Engineer: The binder covers a surface made mostly of strands, mixing acidic, aromatic and small nonpolar side chains, on a glycolipid-binding protein from Chitinophaga, or possibly one domain of it.

The target sequence is: MKKQVVWKGLFQQMMEYCNVETTETDIRIDGTIVGFGEDTPFSISYDIITDRLWQVSALEMAVEKAGEYSWISLQRDPDGKWTQSGHARPEWAQCIDIDISLTPFTNTLPIKRLQLEPNDRKEIDVLYINIFKDEIKPLKQWYTKLSEEKYLFEGVVKDFKAEIEIDEDGLVTDYPELFSRIQS

The starting design, a helical minibinder of 67 residues, is: MKTKRELYLLKKALLRSMAYLRTPEDAERLKRDYEALMADLRKAGAEEDMEQVRGAYEDAIRRYERR

In silico complex, binder last:
């Protein structure tokens, strides 16, 4: 697979251009996000590498917020051990997927990896990356397959729920109130 | 002496190279760019950035060598 998608933010004023490419050995995702949120212009670029089973092996992300620069470098080895810029993070051992709050791409990770049966509900621990708070921490989430094109997402914050729509490749087409695909 | 923005853009490019490291030629190119950036960061006295860049580079090389 080689695919490009564009998302528009419905809550945050943002746009994203995302490339997804499957190779013989891995899956490569890169996204560019530009926008304005929390009274701040921002620009983010990320590169995610997964194995062919959608398990994250690397994240490299650059963040610019009104001239303030930061970056996130994460690795997950084949034994499931995380490092952040070379420092071990054993407290993240339960996490396989990452969740970057300013893109709907990362919802594809558990949707593709879990291979749910219809009406199965699965609890996962994601490594949640909060760009505006400069925080990375595990959070619980639940995914339920409603149909081939629709998944129920449940998060812990304020009992959030959304019926996320996806295309044939598992990429989000509609995330109610948060993101919309431009031209599927 | 490089500016804060120039250093950011160089770090961003290096991070991307780390993600796509596949061949011995990639690794050689990454090493040259890494050493050049570390020299620039040292001149700027940016020790925290140096530690982060070093750690990220070492992680990327370990991932590459495991393949």
């Amino acid at each position: 697979m080689k695919k490009q998608v564009v998302w528009k933010g419905l809550f945050q004023q943002m746009m994203e251009y995302c490339n997804v490419e499957t190779t013989e050995t891995d899956i490569r995702i890169d996204g560019t996000i530009v926008g304005f949120g929390e009274d701040t212009p921002f620009s983010i670029s990320y590169d995610i590498i997964t194995d062919r089973l959608w398990q994250v092996s690397a994240l490299e992300m650059a963040v610019e917020k009104a001239g303030e620069y930061s970056w996130i470098s994460l690795q997950r080895d084949p034994d499931g051990k995380w490092t952040q810029s070379g420092h071990a993070r054993p407290e993240w051992a339960q996490c396989i997927d990452i969740d970057i709050s300013l893109t709907p791409f990362t919802n594809t990770l558990p949707i593709k990896r879990l291979q749910l049966e219809p009406n199965d509900r699965k609890e996962i621990d994601v490594l949640y990356i909060n760009i505006f708070k400069d925080e990375i921490k595990p959070l619980k989430q639940w995914y339920t397959k409603l149909s081939e094109e629709k998944y129920l997402f449940e998060g812990v914050v304020k009992d959030f729920k959304a019926e996320i729509e996806i295309d044939e490749d598992g990429l989000v087409t509609d995330y109610p109130e948060l993101f919309s695909r431009i031209q599927s | 002496m490089k500016t804060k923005r120039e250093l950011y853009l160089l770090k961003k490019a290096l991070l991307r190279s780390m993600a796509y490291l596949r061949t011995p030629e990639d690794a050689e190119r990454l090493k040259r760019d890494y050493e050049a950036l570390m020299a620039d960061l040292r001149k700027a006295g940016a020790e925290e950035d140096m530690e982060q860049v070093r750690g990220a580079y070492e992680d990327a090389i370990r991932r590459y060598e495991r393949r």

Analyst: Every structure and outcome here is computed, and nothing is measured. The binder meets the target with its first and third helices. Each variant is compared with the template, the best design so far, and its changes carry forward only if it improves on that design.

Engineer: How would Y8Q/A56S alter engagement with the target?

Analyst: It greatly weakens predicted engagement. The binder's Tyr8, in helix 1, lies against target Ala62, Val63, Glu64 and Tyr69, while its Ala56, in helix 3, only grazes the surface. The variant has no reliable bound arrangement. Losing the ring is a plausible cause, but the two changes are not separated.

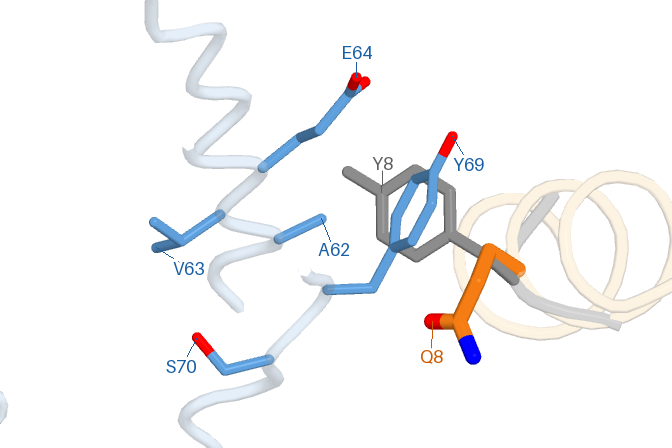
Y8Q near target Ala62, Val63, Glu64 and Tyr69, with the old side chain gray, the new one orange and target residues blue. Dashes in these pictures mark polar contacts in a single prediction; only those that persist from model to model count as bonds in the text.

Engineer: True or false: R63L would outperform the template.

Analyst: True, it is predicted to bind better, and it becomes the template. In binder helix 3, Arg63 rests on target Ala58 and Gln75, whereas leucine meets Gln75 and Asp77. Binder Arg66 also gains a salt bridge to target Asp77. A shorter, uncharged side chain may let this end of the helix settle better.

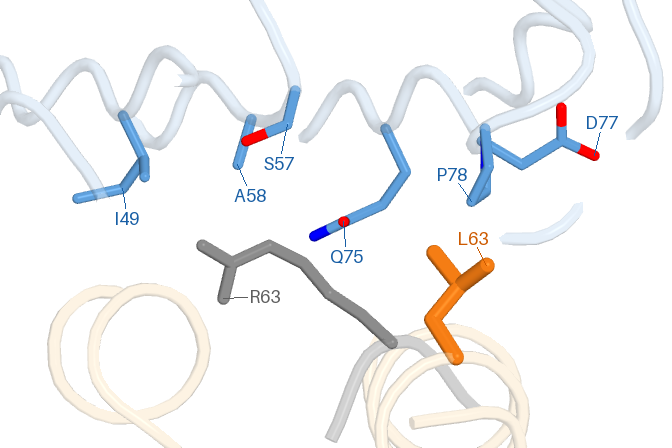
R63L beside target Ala58, Gln75 and Asp77.

Engineer: What's the verdict on Y8F/K11M/E65R?

Analyst: Favorable: stronger predicted binding, so all three carry forward. In the template, binder Tyr8 contacts target Ala62 and Tyr69; phenylalanine also reaches Val63, Glu64 and Trp71. Binder Met11 lies on target Trp71 as the lysine does, but without a charge, and binder position 65 makes no lasting contact either way. Less polar side chains probably suit this patch, though no single change can take the credit.

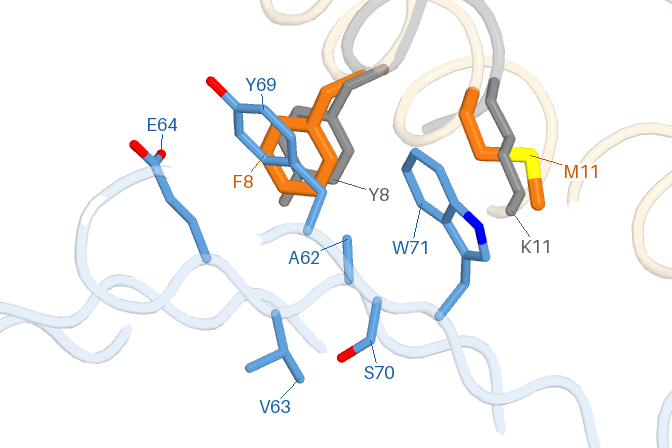
Y8F/K11M with target Ala62, Val63, Glu64, Tyr69 and Trp71.

Engineer: Predict the consequence of K31R.

Analyst: Engagement is expected to stay about the same, so the template stands. The change keeps a positive charge in binder helix 2, where neither side chain has a stable contact with the target.

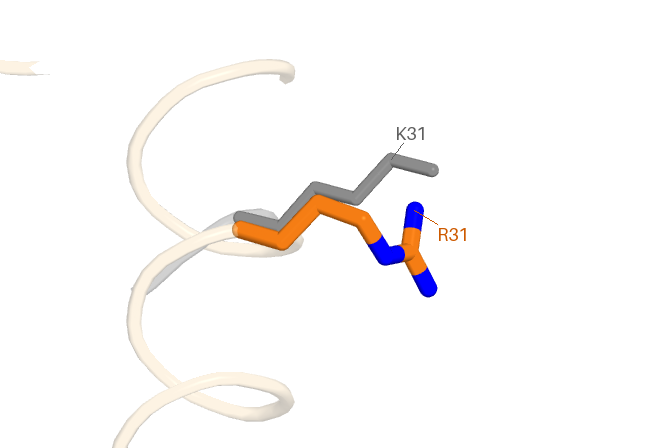
K31R, with no target residue near enough to draw.

Engineer: Does R66A bind more tightly than the template?

Analyst: No, about as tightly in the prediction, and it is not kept. Binder Arg66, at the end of helix 3, forms salt bridges with target Asp77 and Asp79 and touches Pro78. Alanine gives these up, which suggests they contribute little, as is common for charge pairs exposed to water.

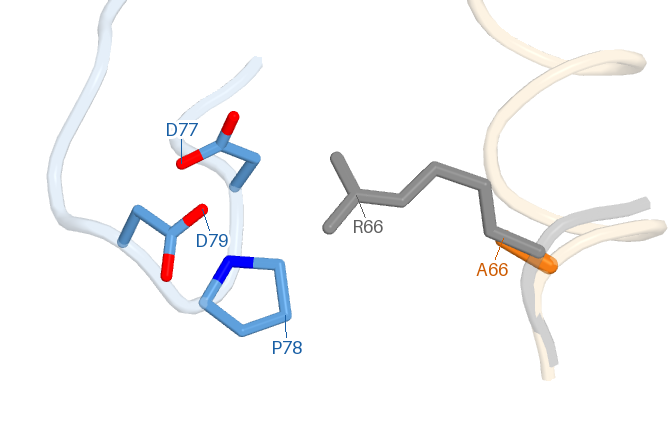
R66A beside target Asp77, Pro78 and Asp79.

Engineer: Does R5Y/A19V bring about stronger binding?

Analyst: No, modelled binding weakens. In helix 1, binder Val19 makes fuller contact than alanine, against target Ile49 and Ala58. But binder Tyr5 loses arginine's salt bridge to target Glu64 and only brushes Tyr69, while binder Phe8 loses target Ala62, Val63 and Glu64. Those losses may outweigh the gain.

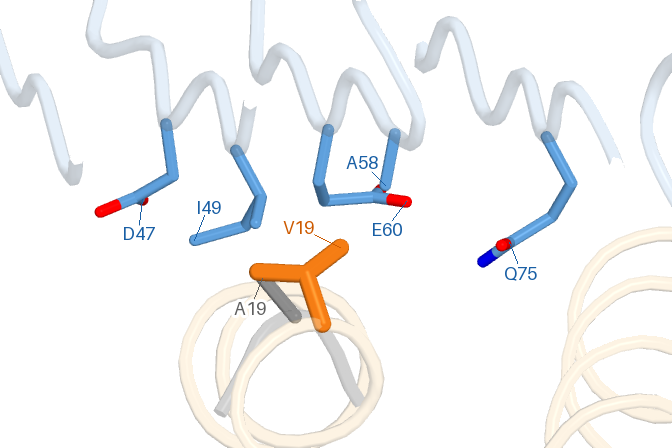
A19V among target Asp47, Ile49, Ala58 and Glu60.

Engineer: How would M11K/Y20R affect engagement?

Analyst: It is predicted to weaken it. Binder Tyr20, in helix 1, rests against target Arg28, Asp47 and Ile49 and hydrogen-bonds to Asp47. Arginine trades that for salt bridges to target Asp30 and Asp47. Binder Lys11 still meets target Trp71 but brings a charge back. Either the lost ring or the restored lysine could be responsible.

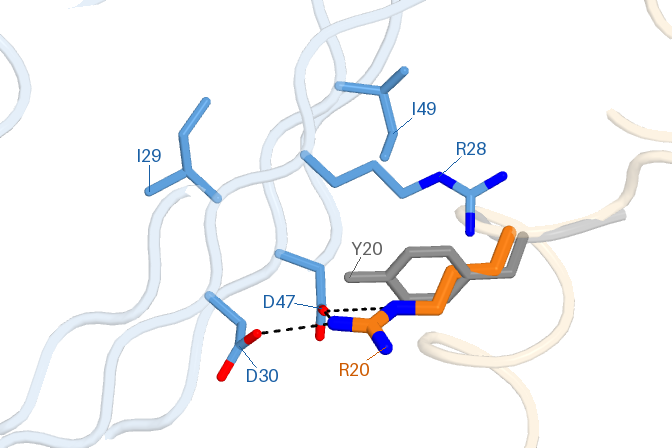
Y20R near target Arg28, Asp30, Asp47 and Ile49.

Engineer: True or false: M11W/A19W would outperform the template.

Analyst: False, it is expected to bind far worse. Binder Met11 already lies on target Trp71, and binder Ala19 skims target Asp47, Ile49 and Glu60. With both tryptophans, the binder cannot be placed with confidence, perhaps because helix 1 lacks room for so much bulk.

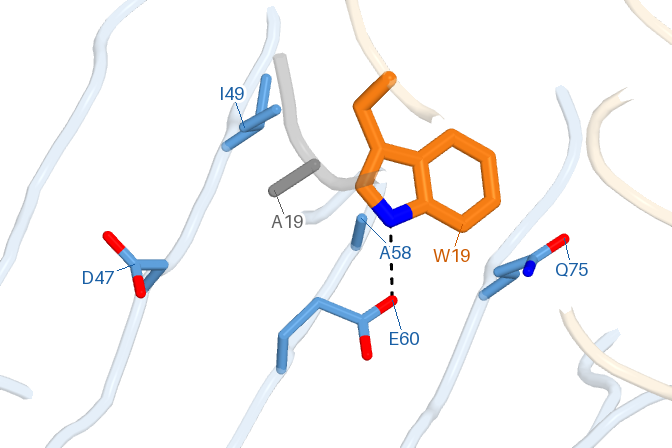
A19W beside target Asp47, Ile49 and Glu60.

Engineer: What's the verdict on F8S/R22L?

Analyst: Unfavorable: much weaker predicted binding, with no dependable pose. Serine removes the binder's ring from the patch around target Ala62 and Tyr69. Leucine replaces binder Arg22, a loop residue that pairs with target Asp26 but sits near the like-charged Arg28. The missing ring is the likelier cause, given Y8Q/A56S, though neither variant isolates it.

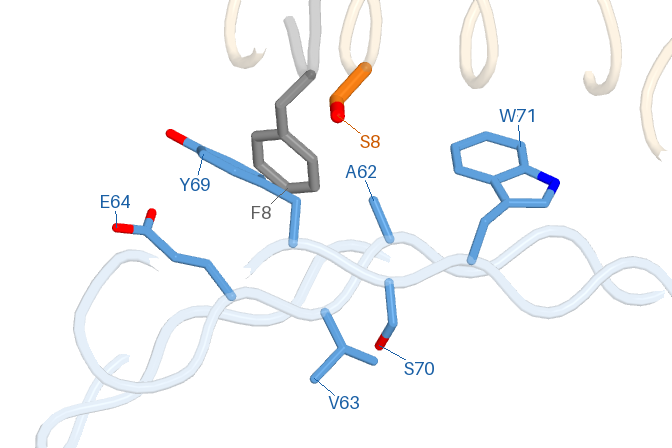
F8S with target Ala62, Val63, Glu64, Tyr69 and Trp71.

Engineer: Predict what L15V does to engagement.

Analyst: The prediction is weaker engagement. Binder Leu15, in helix 1, contacts target Glu60 and Trp71, and so does valine, so the partners alone don't explain the drop. Valine is shorter and less suited to helices, and either property could matter.

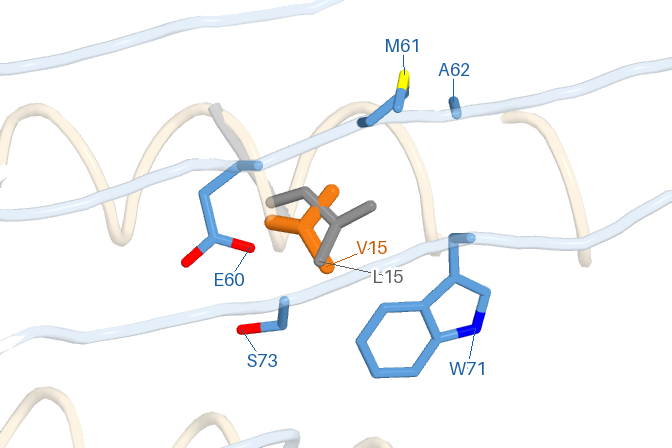
L15V near target Glu60, Ala62 and Trp71.

Engineer: Does M11V/Y20D/Q52W bind more tightly than the template?

Analyst: No, far less tightly, as modelled. In helix 3, binder Trp52 keeps glutamine's contact with target Trp71 and adds Ile72, Ser73 and a hydrogen bond to Ser85. Binder Val11 also stays on target Trp71. However, binder Asp20 loses tyrosine's packing and hydrogen bond, scarcely reaching target Arg28. An acid may be unwelcome near target Asp47, but the other changes could share the blame.

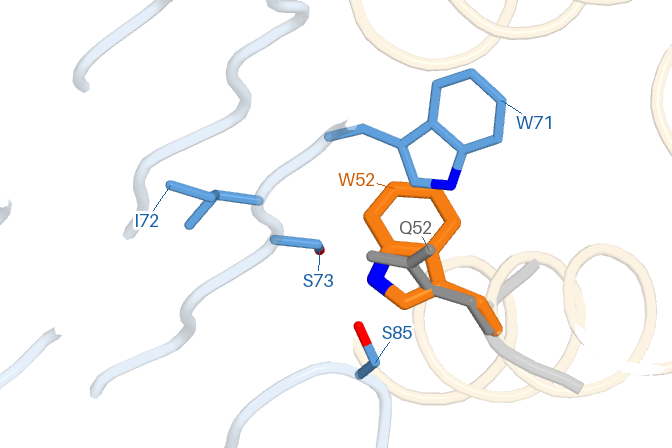
Q52W beside target Trp71, Ile72, Ser73 and Ser85.

Engineer: Does A36G/D40E bring about stronger binding?

Analyst: Yes, computed binding strengthens, and this becomes the template. Both positions lie in binder helix 2, without sustained target contact before or after, so their own contacts offer no explanation. Elsewhere, binder Leu15 gains target Ala62, and binder Met18 and Ala19 gain target Glu60, while binder Asp49 leaves target Trp71. The helices may sit a little differently.

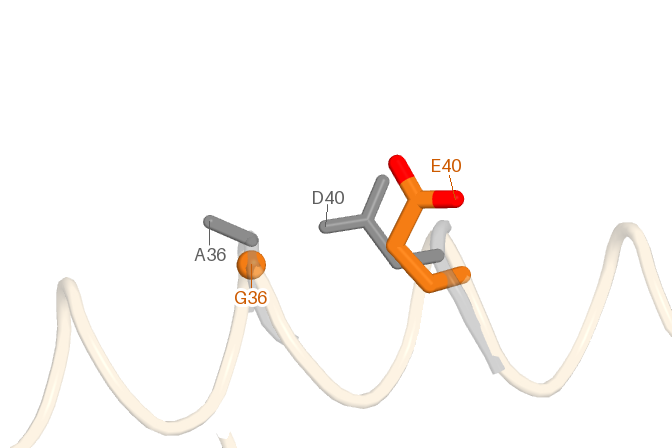
A36G/D40E, with no target residue close enough to show.

Engineer: How would R22A alter engagement?

Analyst: It leaves predicted engagement essentially unchanged, so the template keeps arginine. Alanine in the binder's loop removes both the salt bridge to target Asp26 and the like charge beside target Arg28. The attraction and repulsion may roughly cancel.

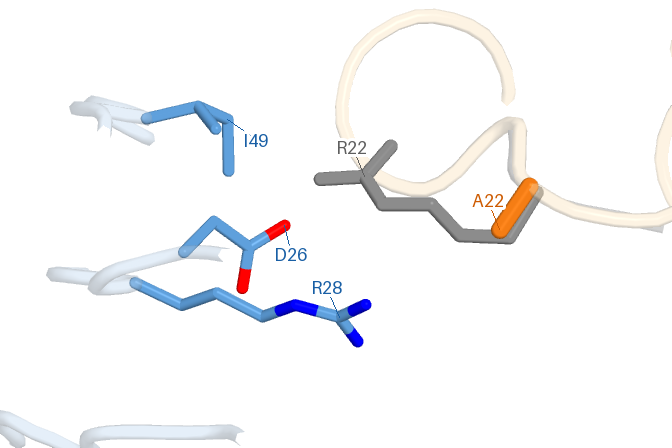
R22A near target Asp26, Arg28 and Ile49.

Engineer: True or false: R16F would outperform the template.

Analyst: False, it is predicted to underperform. Binder Arg16, in helix 1, forms a salt bridge with target Asp47. Phenylalanine instead spreads over target Ser45 to Asp47 and Glu60 to Ala62, while binder Arg5 loses its hold on target Glu64 and Tyr69. Broader packing apparently fails to repay the lost charge pairs.

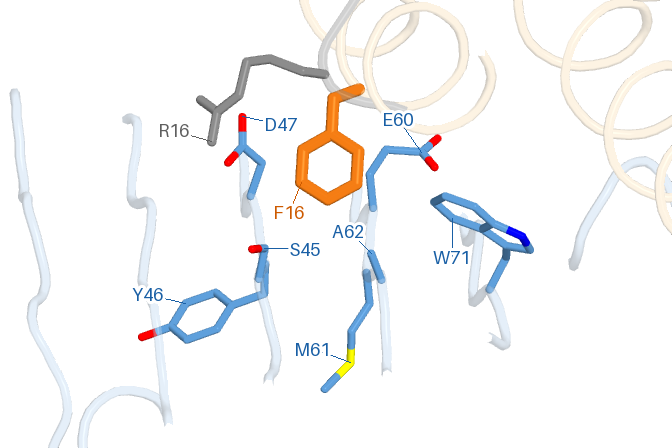
R16F with target Ser45, Tyr46, Asp47, Glu60, Met61 and Ala62.

Engineer: What's the verdict on F8L/R16F?

Analyst: Unfavorable: far weaker modelled binding, and no trustworthy placement. Along with the arginine that pairs with target Asp47, the binder loses its ring against target Ala62, Val63, Glu64 and Tyr69. R16F alone costs less, which suggests that, at least in this pairing, a nonpolar leucine cannot stand in for binder Phe8.

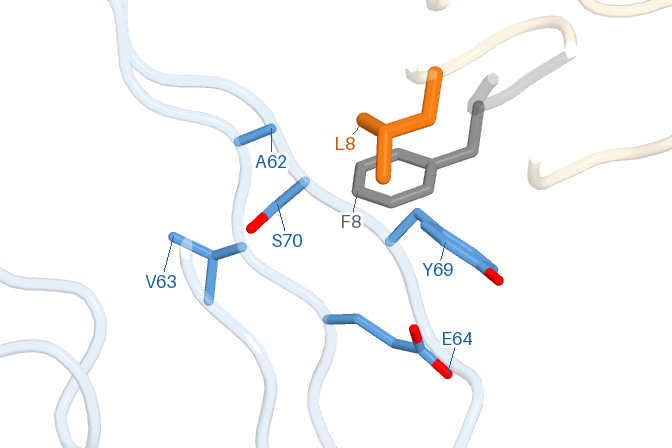
F8L beside target Ala62, Val63, Glu64 and Tyr69.

Engineer: Predict the consequence of K12L/Q52G/A56Y.

Analyst: Much weaker engagement is expected. In the template, binder Lys12, Gln52 and Ala56 touch target Ala62, Trp71 and Ser85, respectively. The variant finds no convincing bound position. Glycine may loosen helix 3 and tyrosine may crowd the target, but the three effects can't be separated.

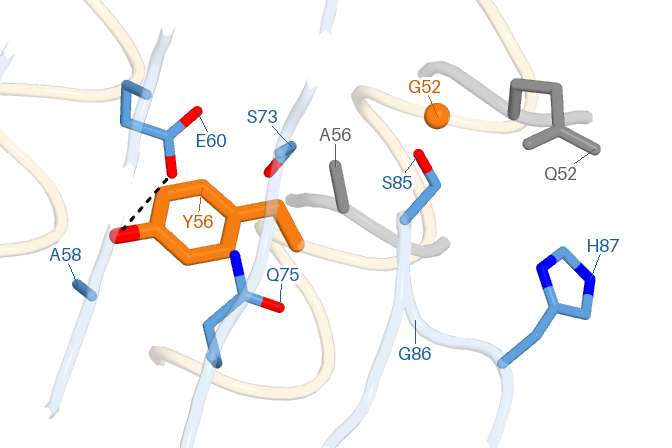
Q52G/A56Y near target Ser73, Gln75, Ser85 and Gly86.

Engineer: Which design comes out best overall?

Analyst: The one carrying Y8F/K11M/A36G/D40E/R63L/E65R, which has a confidently modelled interface and is predicted to bind far better than the start.

Its sequence is: MKTKRELFLLMKALLRSMAYLRTPEDAERLKRDYEGLMAELRKAGAEEDMEQVRGAYEDAIRLYRRR

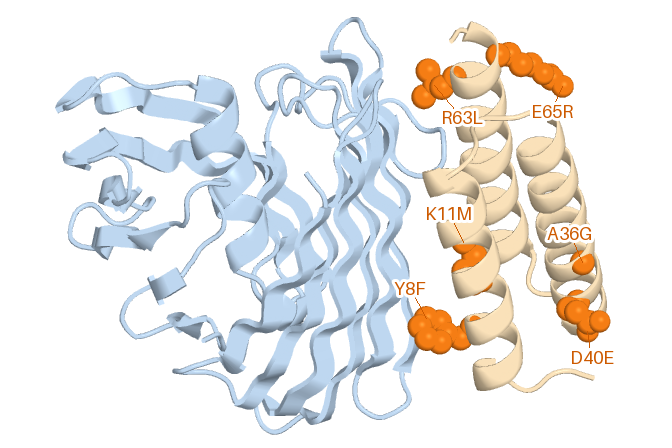
The final complex, with the target pale blue, the binder pale orange and side chains that differ from the start as orange spheres.

Engineer: So what does this target want from a binder?

Analyst: The predictions favor a nonpolar face on binder helix 1, with Phe8, Met11 and Leu15 covering target Ala62, Tyr69 and Trp71. Around it, they favor binder Arg16 and Tyr20 at target Asp47, and binder Arg5 at target Glu64. In helix 3, they favor binder Leu63 against target Gln75 and Asp77. Single changes support the binder's Leu15, Arg16 and Leu63; the rest is inferred from combinations. Its Arg22 and Arg66 each seem dispensable, while helix 2 may help indirectly.

The predictions argue against removing the binder's ring at position 8, shortening its Leu15, trading its Arg16 for an aromatic ring, putting a charge at 20, or placing tryptophans at both 11 and 19.